# A minibinder along the strand edge of a Mycoplasma phosphoesterase

## The starting design and how it sits

The starting design is an 81-residue minibinder that lays a short strand and two of its helices against a phosphoesterase from Mycoplasma. Every structure and binding effect here comes from computation, so treat each as a plausible estimate rather than a measurement.

Target sequence: MKKILAISDNHGNKKIVDKILSIEEYDLAIHLGDSEFDSKWANSRFDYAVEGNNDFNGLPLEIKFTFEGLNFLIMHGHTRGIYVHNWDNLPIKIAKQENIDVLIHGHSHIPYIIEKQGVFTSCPGSTTIPRTSDGPTYSVYTIKNRKIYGEIKSIPML

Starting binder: QLRLPGSQRFFFSPSDDPFNKEDYRDMAEELFGFSDEEFDRELERVKREFGGPEVPGFDQKLMEQLEEVYDERMREELRRQ

Predicted complex (target, then binder):
């Protein structure tokens, strides 16, 4: 059984990222973009990290990988047009078009988990600039033999 | 306004995968801290009330039941504080 820790849209707040990495248990860590740091910072902390629209760091725009029997596609989402008006439908369409099981993205700052039409899509939200009443968030996914359990975790606001 | 642990939780298993009891036992221990005895009890309850693993949606119903038991346990703990 394996865990993925996902962090997105910290927008220059490295202290909150390091805090989350220190308190969570995980086998993989992924970053869904808009860290606002260079690739050295991201690659020293995350197994996979993508470039967001506020990044100028040369990280990949999209990454596909297989983990625990599931096919993942991760992206920030800005290059595919994912945003606040389509967060609950466009990611599903992309996942089906790409024939993948799990799509995790950033950009919208809207934390969510949806399973629909045989695909799992999710956004961790933002650790720093929340756009929903959920406040600052990140996500954890627990995977066993192609089964996935996801959770959006809230960060107390100061 | 009070914030509950985890604002959203969601379980998914690809359709057509055969039920594997041990996978769910491992998840129940990791996610919710269930002993083998607690897991077996809830598994048998779901079988009795919903139907066996061959019934579509069994995996989802099992995870929902485990989650419900865990959440009630956490609510009881909060009441004692």
């Amino acid at each position: 059984m394996k865990k993925i820790l996902a962090i997105s849209d910290n927008h220059g707040n490295k202290k909150i990222v390091d805090k989350i990495l220190s308190i969570e248990e995980y086998d993989l860590a992924i970053h869904l973009g808009d860290s606002e740091f260079d690739s050295k910072w991201a690659n020293s902390r995350f197994d996979y990290a993508v470039e967001g629209n506020n990044d100028f760091n040369g990280l990949p725009l999209e990454i596909k990988f297989t983990f625990e029997g599931l096919n993942f596609l991760i992206m920030h989402g800005h290059t595919r047009g994912i945003y606040v008006h389509n967060w609950d439908n466009l990611p599903i369409k992309i996942a089906k078009q790409e024939n993948i099981d799990v799509l995790i993205h950033g950009h919208s700052h809207i934390p969510y988990i949806i399973e629909k039409q045989g695909v799992f899509t999710s956004c961790p939200g933002s650790t720093t600039i929340p756009r929903t009443s959920d406040g600052p968030t990140y996500s954890v996914y627990t995977i066993k033999n192609r089964k996935i359990y996801g959770e959006i975790k809230s960060i107390p606001m100061l | 306004q009070l914030r509950l642990p985890g604002s959203q939780r969601f379980f998914f298993s690809p359709s057509d995968d055969p039920f594997n009891k041990e996978d769910y036992r491992d998840m129940a221990e990791e996610l919710f801290g269930f002993s083998d005895e607690e897991f077996d009890r809830e598994l048998e309850r779901v079988k009795r009330e919903f139907g066996g693993p061959e019934v579509p949606g069994f995996d989802q119903k099992l995870m929902e039941q485990l989650e419900e038991v865990y959440d009630e346990r956490m609510r009881e703990e909060l009441r004692r504080q």

Binder residues Q8, F10 and F12 make backbone hydrogen bonds with target I152, G150 and I148, extending the target's sheet. Beside this pairing, the binder's first helix lies across target K144 and K147, and several binder side chains gather around target Y149. Each mutant is compared with the template, the best design up to that point. Mutations always refer to the binder.

## The helices and their neighbors

Y24->E is expected to reduce affinity. In the first helix, binder Y24 rests against target K147. Glutamate might seem a natural partner for lysine, but the mutant cannot be placed on the target with confidence. The ring probably offers the lysine's hydrocarbon stem a surface that a carboxylate cannot replace.

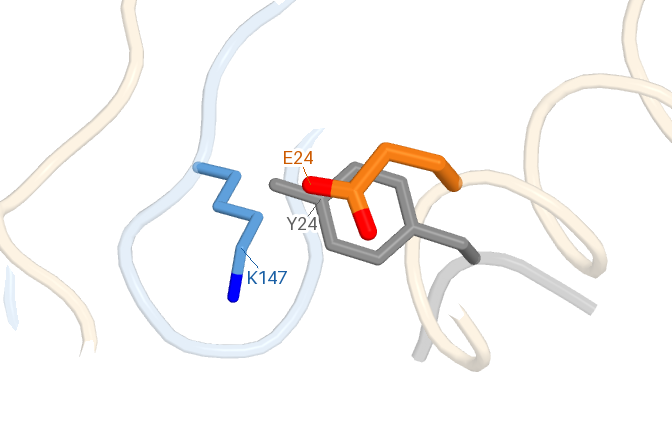
Y24->E beside target K147, with the old side chain gray, the new one orange and target residues blue. Only one of the repeated predictions is pictured each time, with dashes for its possible hydrogen bonds; the description keeps to bonds found in a majority of the models.

N20->L + D23->Y + M27->Y is predicted to diminish binding sharply. Binder N20 only grazes target N145, but D23 hydrogen-bonds to it and forms a salt bridge with K147, while M27 lies against target M1, K144 and K147. No reliable pose emerges. Lost charge and crowding by the tyrosines are both plausible causes.

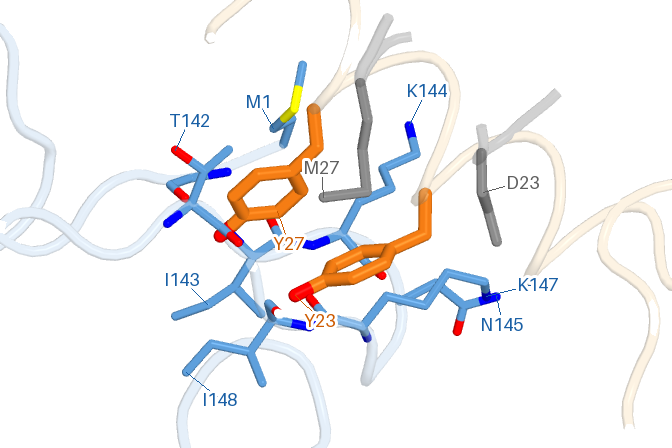
D23->Y and M27->Y, overlaid on the template's pose, near target M1, K144, N145 and K147.

R3->Q + F10->R + D23->E is also expected to reduce affinity greatly, and its placement is uncertain. Binder R3 has no steady partner. Arginine at position 10 brings charge to a spot that touches the nonpolar target I113, and glutamate lengthens the acid serving target N145 and K147. Either could be costly.

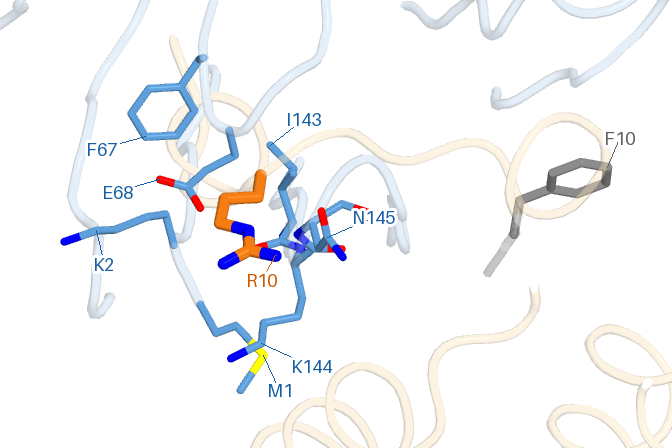
F10->R, superimposed on the template's pose, with target M1, F67, E68 and K144.

With E67->P, binding is predicted to diminish. Binder E67, in the third helix, leans on target Y149 and hydrogen-bonds to it. Proline cannot make that side-chain bond and tends to disrupt helices, which may explain why no dependable pose remains.

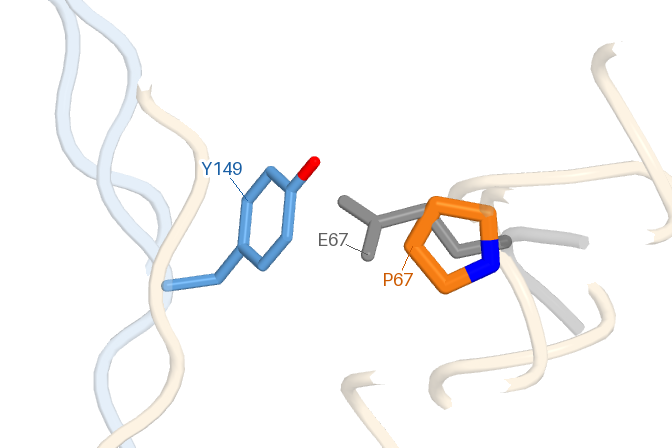
E67->P next to target Y149.

## The strand and the loop leading into it

F12->Y is expected to leave affinity about the same. Tyrosine keeps the binder's contacts with target E115, G118, F120 and I148, along with the strand pairing, and adds a hydrogen bond to the G118 backbone. Elsewhere, binder D17 loses its salt bridge with target R146. The site appears to have room for a hydroxyl without rewarding it overall.

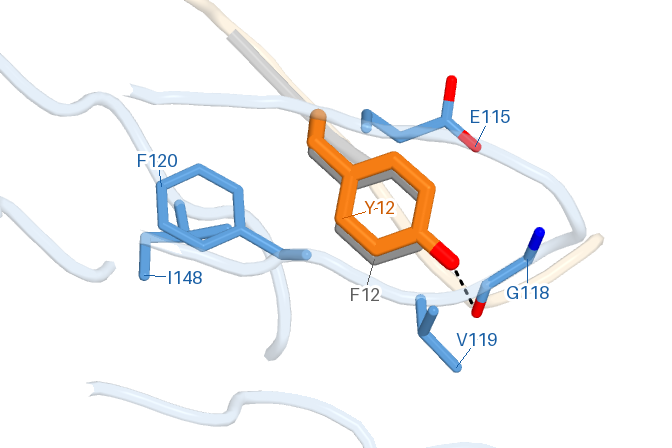
F12->Y among target E115, G118, V119, F120 and I148.

For Q8->N + D17->N + D26->E, a large reduction in affinity is expected, with no trustworthy pose. Binder Q8 reaches the backbone of target P111 and I113, which the shorter asparagine may fail to do. The other mutations neutralize the partner of target R146 and lengthen the partner of K144, so the blame cannot be assigned.

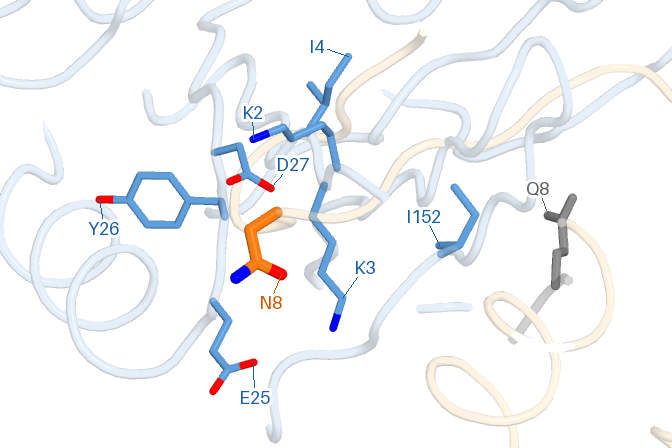
Q8->N, laid onto the template's pose, with target K3, I4, E25 and I152.

Q8->F alone is predicted to diminish binding, leaving the binder's position unresolved. Phenylalanine could in principle cover target Y112 and I152 as glutamine does, but its ring lacks the amide that hydrogen-bonds to the target backbone.

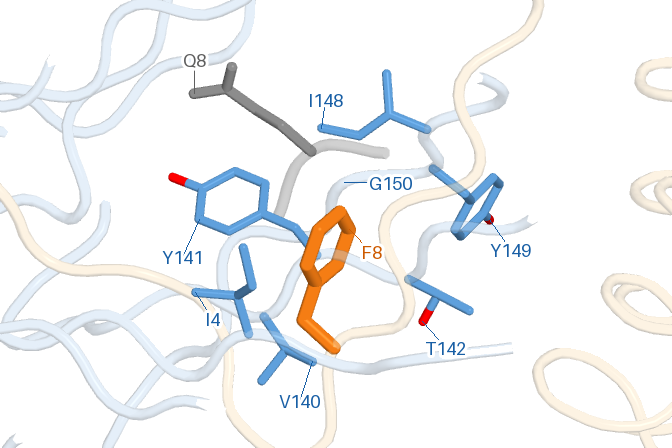
Q8->F, overlaid on the template's pose, near target V140, T142, Y149 and G150.

Q8->I is likewise expected to reduce affinity, again without a settled pose. A ring and a branched hydrocarbon fare alike here, suggesting that the polar tip of binder Q8 matters more than added hydrophobic surface.

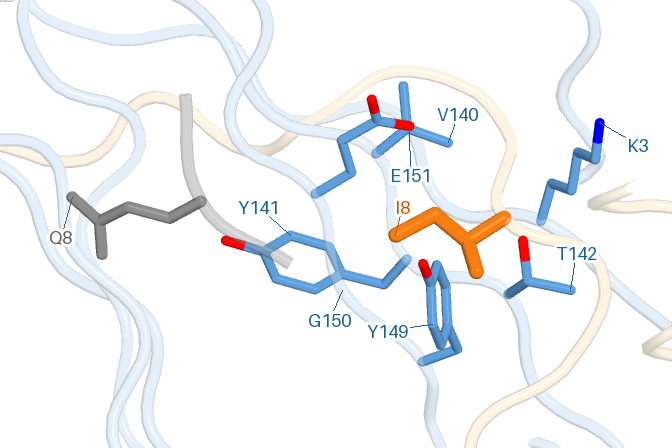
Q8->I, superimposed on the template's pose, near target V140, Y149, G150 and E151.

F12->I + E30->D + L31->V is predicted to diminish binding severely. All three side chains become smaller. In the template, binder F12 lies against target F120, E30 pairs with target K3, and L31 covers target T142 and Y149. The replacements may fall short of these partners, although the pose is too uncertain to tell.

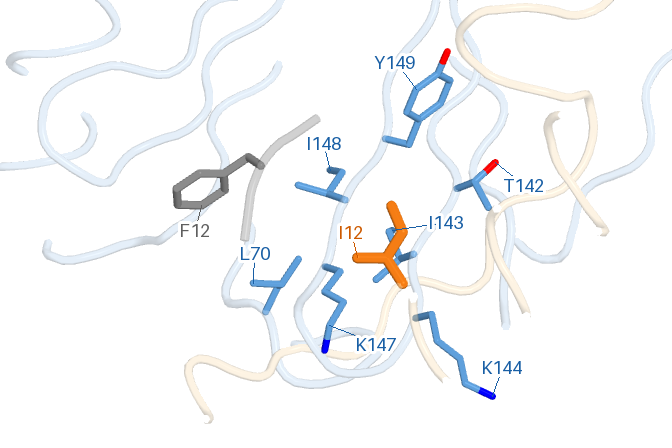
F12->I, laid onto the template's pose, with target L70, K147, I148 and Y149.

## The first helix and the strand beside it

D26->E + M27->F + K47->M brings no appreciable change in predicted binding. Binder E26 keeps the salt bridge with target K144, and position 47 has no steady target contact before or after. F27 retains the methionine's partners and also reaches target T142 and Y149. The ring fits, but wider contact yields no net gain in this combination.

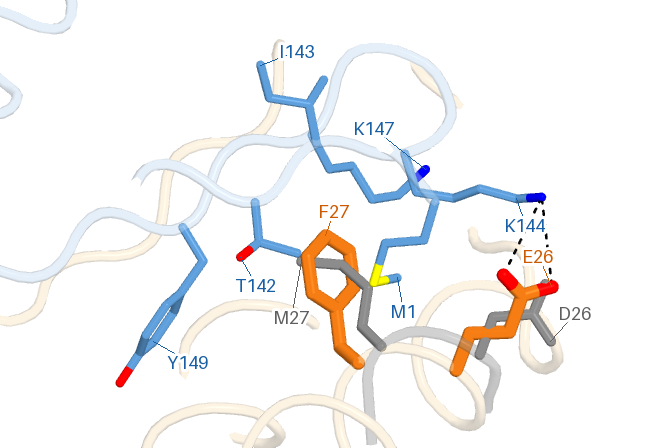
M27->F and D26->E against target M1, T142, K144, K147 and Y149.

R3->Y + S7->N + F10->M is expected to reduce affinity. Neither binder R3 nor S7 holds the target steadily in the template, whereas F10 touches target I113 from within the paired strand. Flexible methionine might support that strand less well, but with no reliable pose the contacts do not settle the cause.

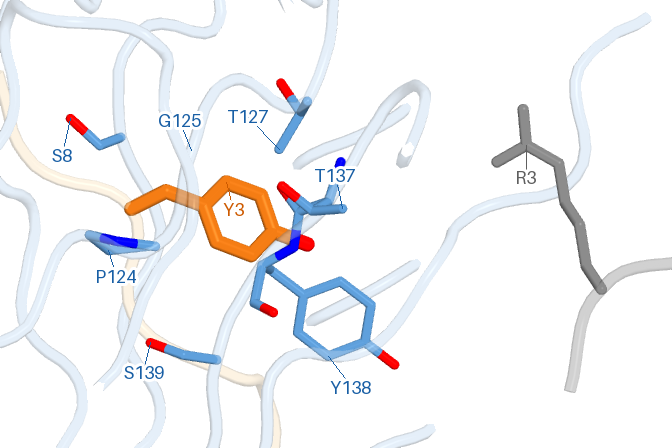
R3->Y, overlaid on the template's pose, near target P124, T127, Y138 and S139.

P14->D is predicted to diminish binding substantially, and the model no longer docks the binder convincingly. Binder P14 sits just past the strand, against target L70. Aspartate puts a charge by that hydrophobic side chain and loosens a backbone that proline restrains. Both effects probably hurt.

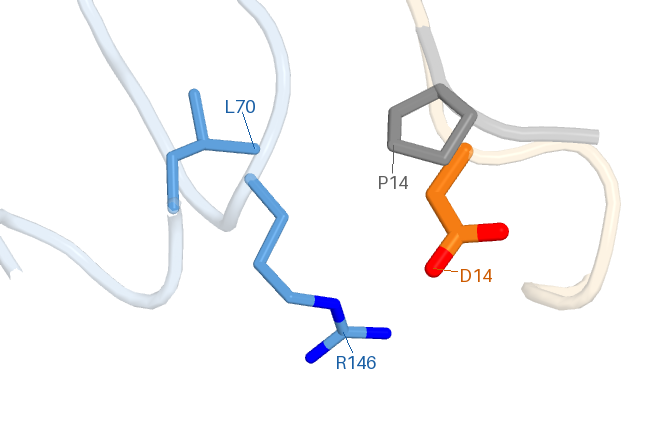
P14->D near target L70 and R146.

A steep reduction in affinity is expected from F12->L + Y24->F + F32->Y. These conservative-looking swaps remove the binder's ring beside target F120, take a hydroxyl from the ring by target K147, and add one near target Y149. The pose is unresolved. Both mutants with an aliphatic residue at position 12 fare badly, hinting at a need for a ring, though neither isolates it.

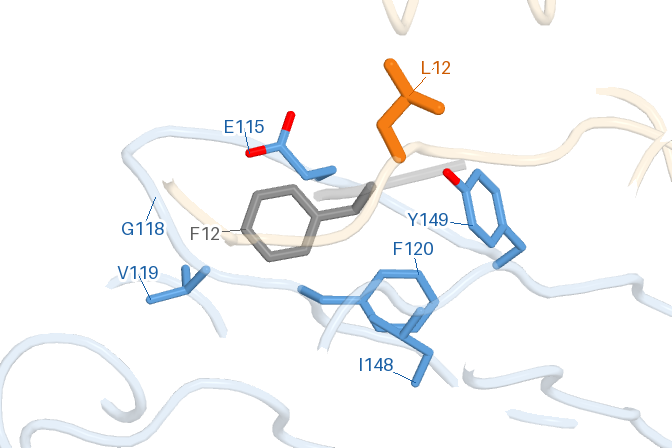
F12->L among target E115, G118, F120 and I148.

## The loop by R146 and the adjoining sheet edge

D17->T is expected to enhance affinity. Binder D17 forms a salt bridge with target R146. Threonine hydrogen-bonds to that arginine instead, and the neighboring binder D16 takes over the salt bridge, while D26 loses some packing against target K144. The gain plausibly comes from two loop residues sharing the arginine. This mutant becomes the template.

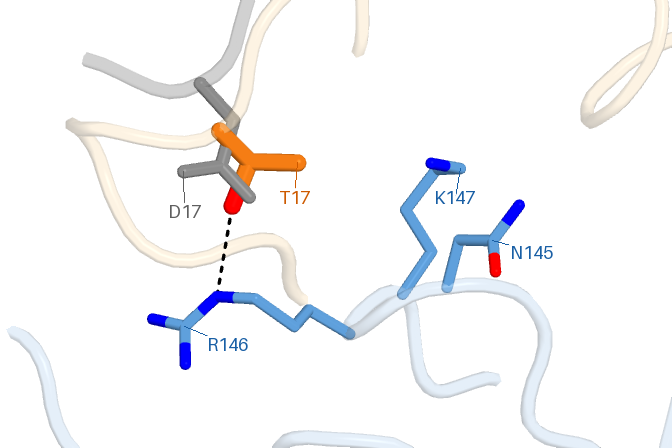
D17->T beside target N145, R146 and K147.

On this new template, F10->Y + F12->Y + L31->F is predicted to diminish binding drastically, with no credible placement. Tyrosine at binder position 12 is tolerated alone in the starting design, so suspicion falls more on the others. Y10 adds a hydroxyl near target I113 and E115, and F31 may crowd target T142 and Y149.

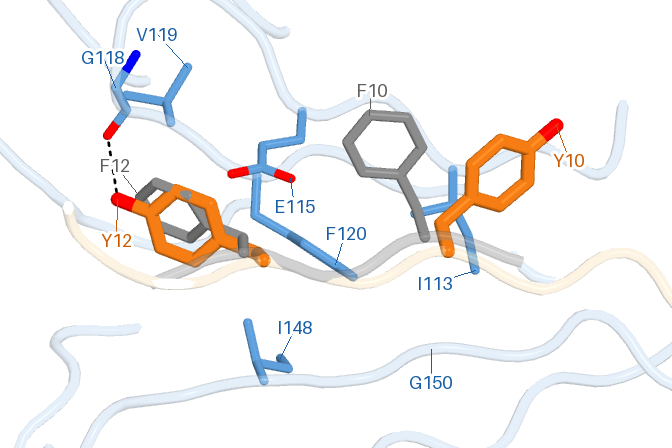
F12->Y and F10->Y with target I113, E115, G118, F120 and I148.

S7->F + F10->I + L31->V is expected to reduce affinity, and the binder adopts a different pose. In the current template, binder S7 hydrogen-bonds to the backbone of target I113. Now F7 meets target W87, I110 and T132, V31 moves from target T142 and Y149 to V84 and R131, and I10 has no steady contact. The new patch seems a poor substitute for the strand pairing.

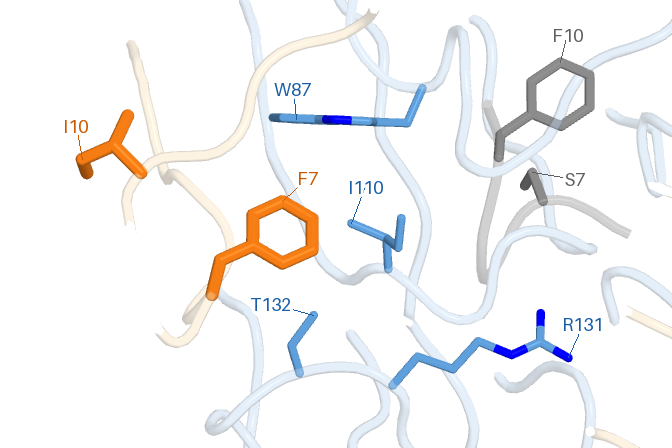
S7->F and F10->I, with the old binder laid onto the new pose, near target W87, I110, R131 and T132.

D26->E alone leaves predicted binding essentially unchanged. Either acid at this binder position forms a salt bridge with target K144, presumably because the flexible lysine accommodates the difference in length.

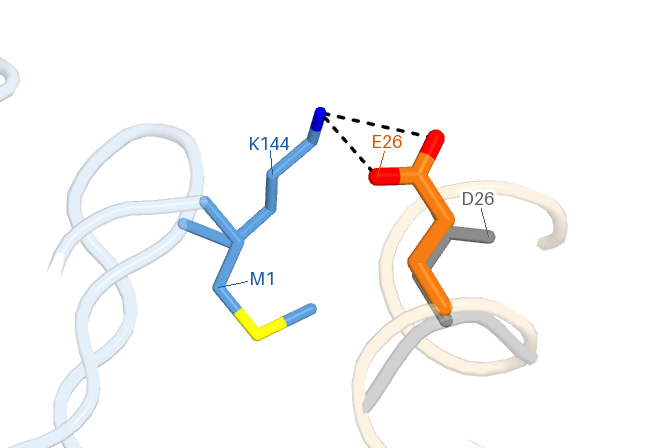
D26->E near target M1 and K144.

L4->F + F10->T + M27->F is predicted to boost binding greatly. Binder L4 only brushes target D134, and F4 has no steady partner. T10 keeps the backbone bond to target G150 and the contact with I113, while trading E115 for F120. F27 extends the methionine's coverage of target M1 and K144 to T142, K147 and Y149. Binder Q8 also gains packing and a hydrogen bond at target I113, and S13 meets target K147.

Threonine is compact and suits strands, so it may seat this edge more closely. Because M27->F appears earlier in a mutant with no net gain, T10 is a tempting explanation, but the background differs and none of these mutations is isolated. All three are carried forward.

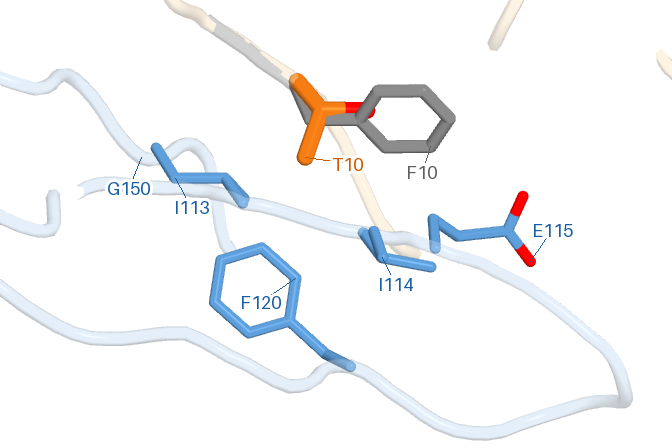
F10->T among target I113, I114, E115, F120 and G150.

## The assembled interface

The best design overall carries L4->F + F10->T + D17->T + M27->F. Its modelled interface is confident, and it is expected to bind far better than the starting design.

Final binder: QLRFPGSQRTFFSPSDTPFNKEDYRDFAEELFGFSDEEFDRELERVKREFGGPEVPGFDQKLMEQLEEVYDERMREELRRQ

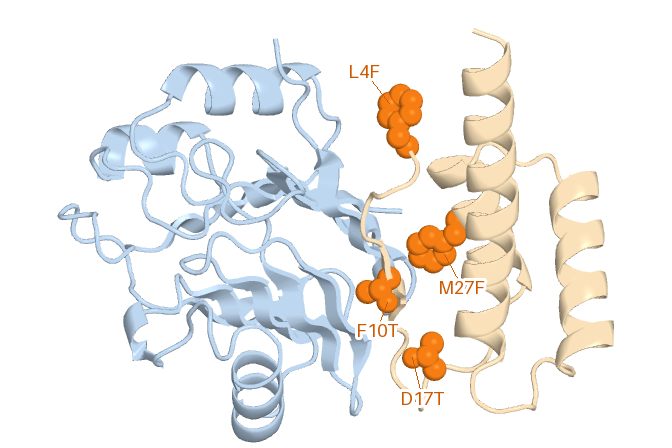
The final complex, with the target pale blue, the binder pale orange and side chains that differ from the start as orange spheres.

The predictions favor a binder that pairs its backbone with target I148, G150 and I152. Along that stretch they favor glutamine at binder position 8, an aromatic ring at 12 and proline at 14 against target L70. Threonine at 10 belongs to the best combination, though its own contribution is untested. Target R146 appears best served by an acid at 16 and threonine at 17.

On the helices, the predictions favor tyrosine at 24 against target K147 and glutamate at 67 against Y149. The best design also keeps acids at 23, 26 and 30 facing the target's lysines, with either acid tolerated at 26, and hydrophobic residues at 27, 31 and 32 around Y149. The changes to avoid are hydrophobic replacements at 8, acids at 14 or 24, and proline at 67. Shrinking the ring at 12 or resizing L31 also looks risky, although that evidence comes only from combined mutations.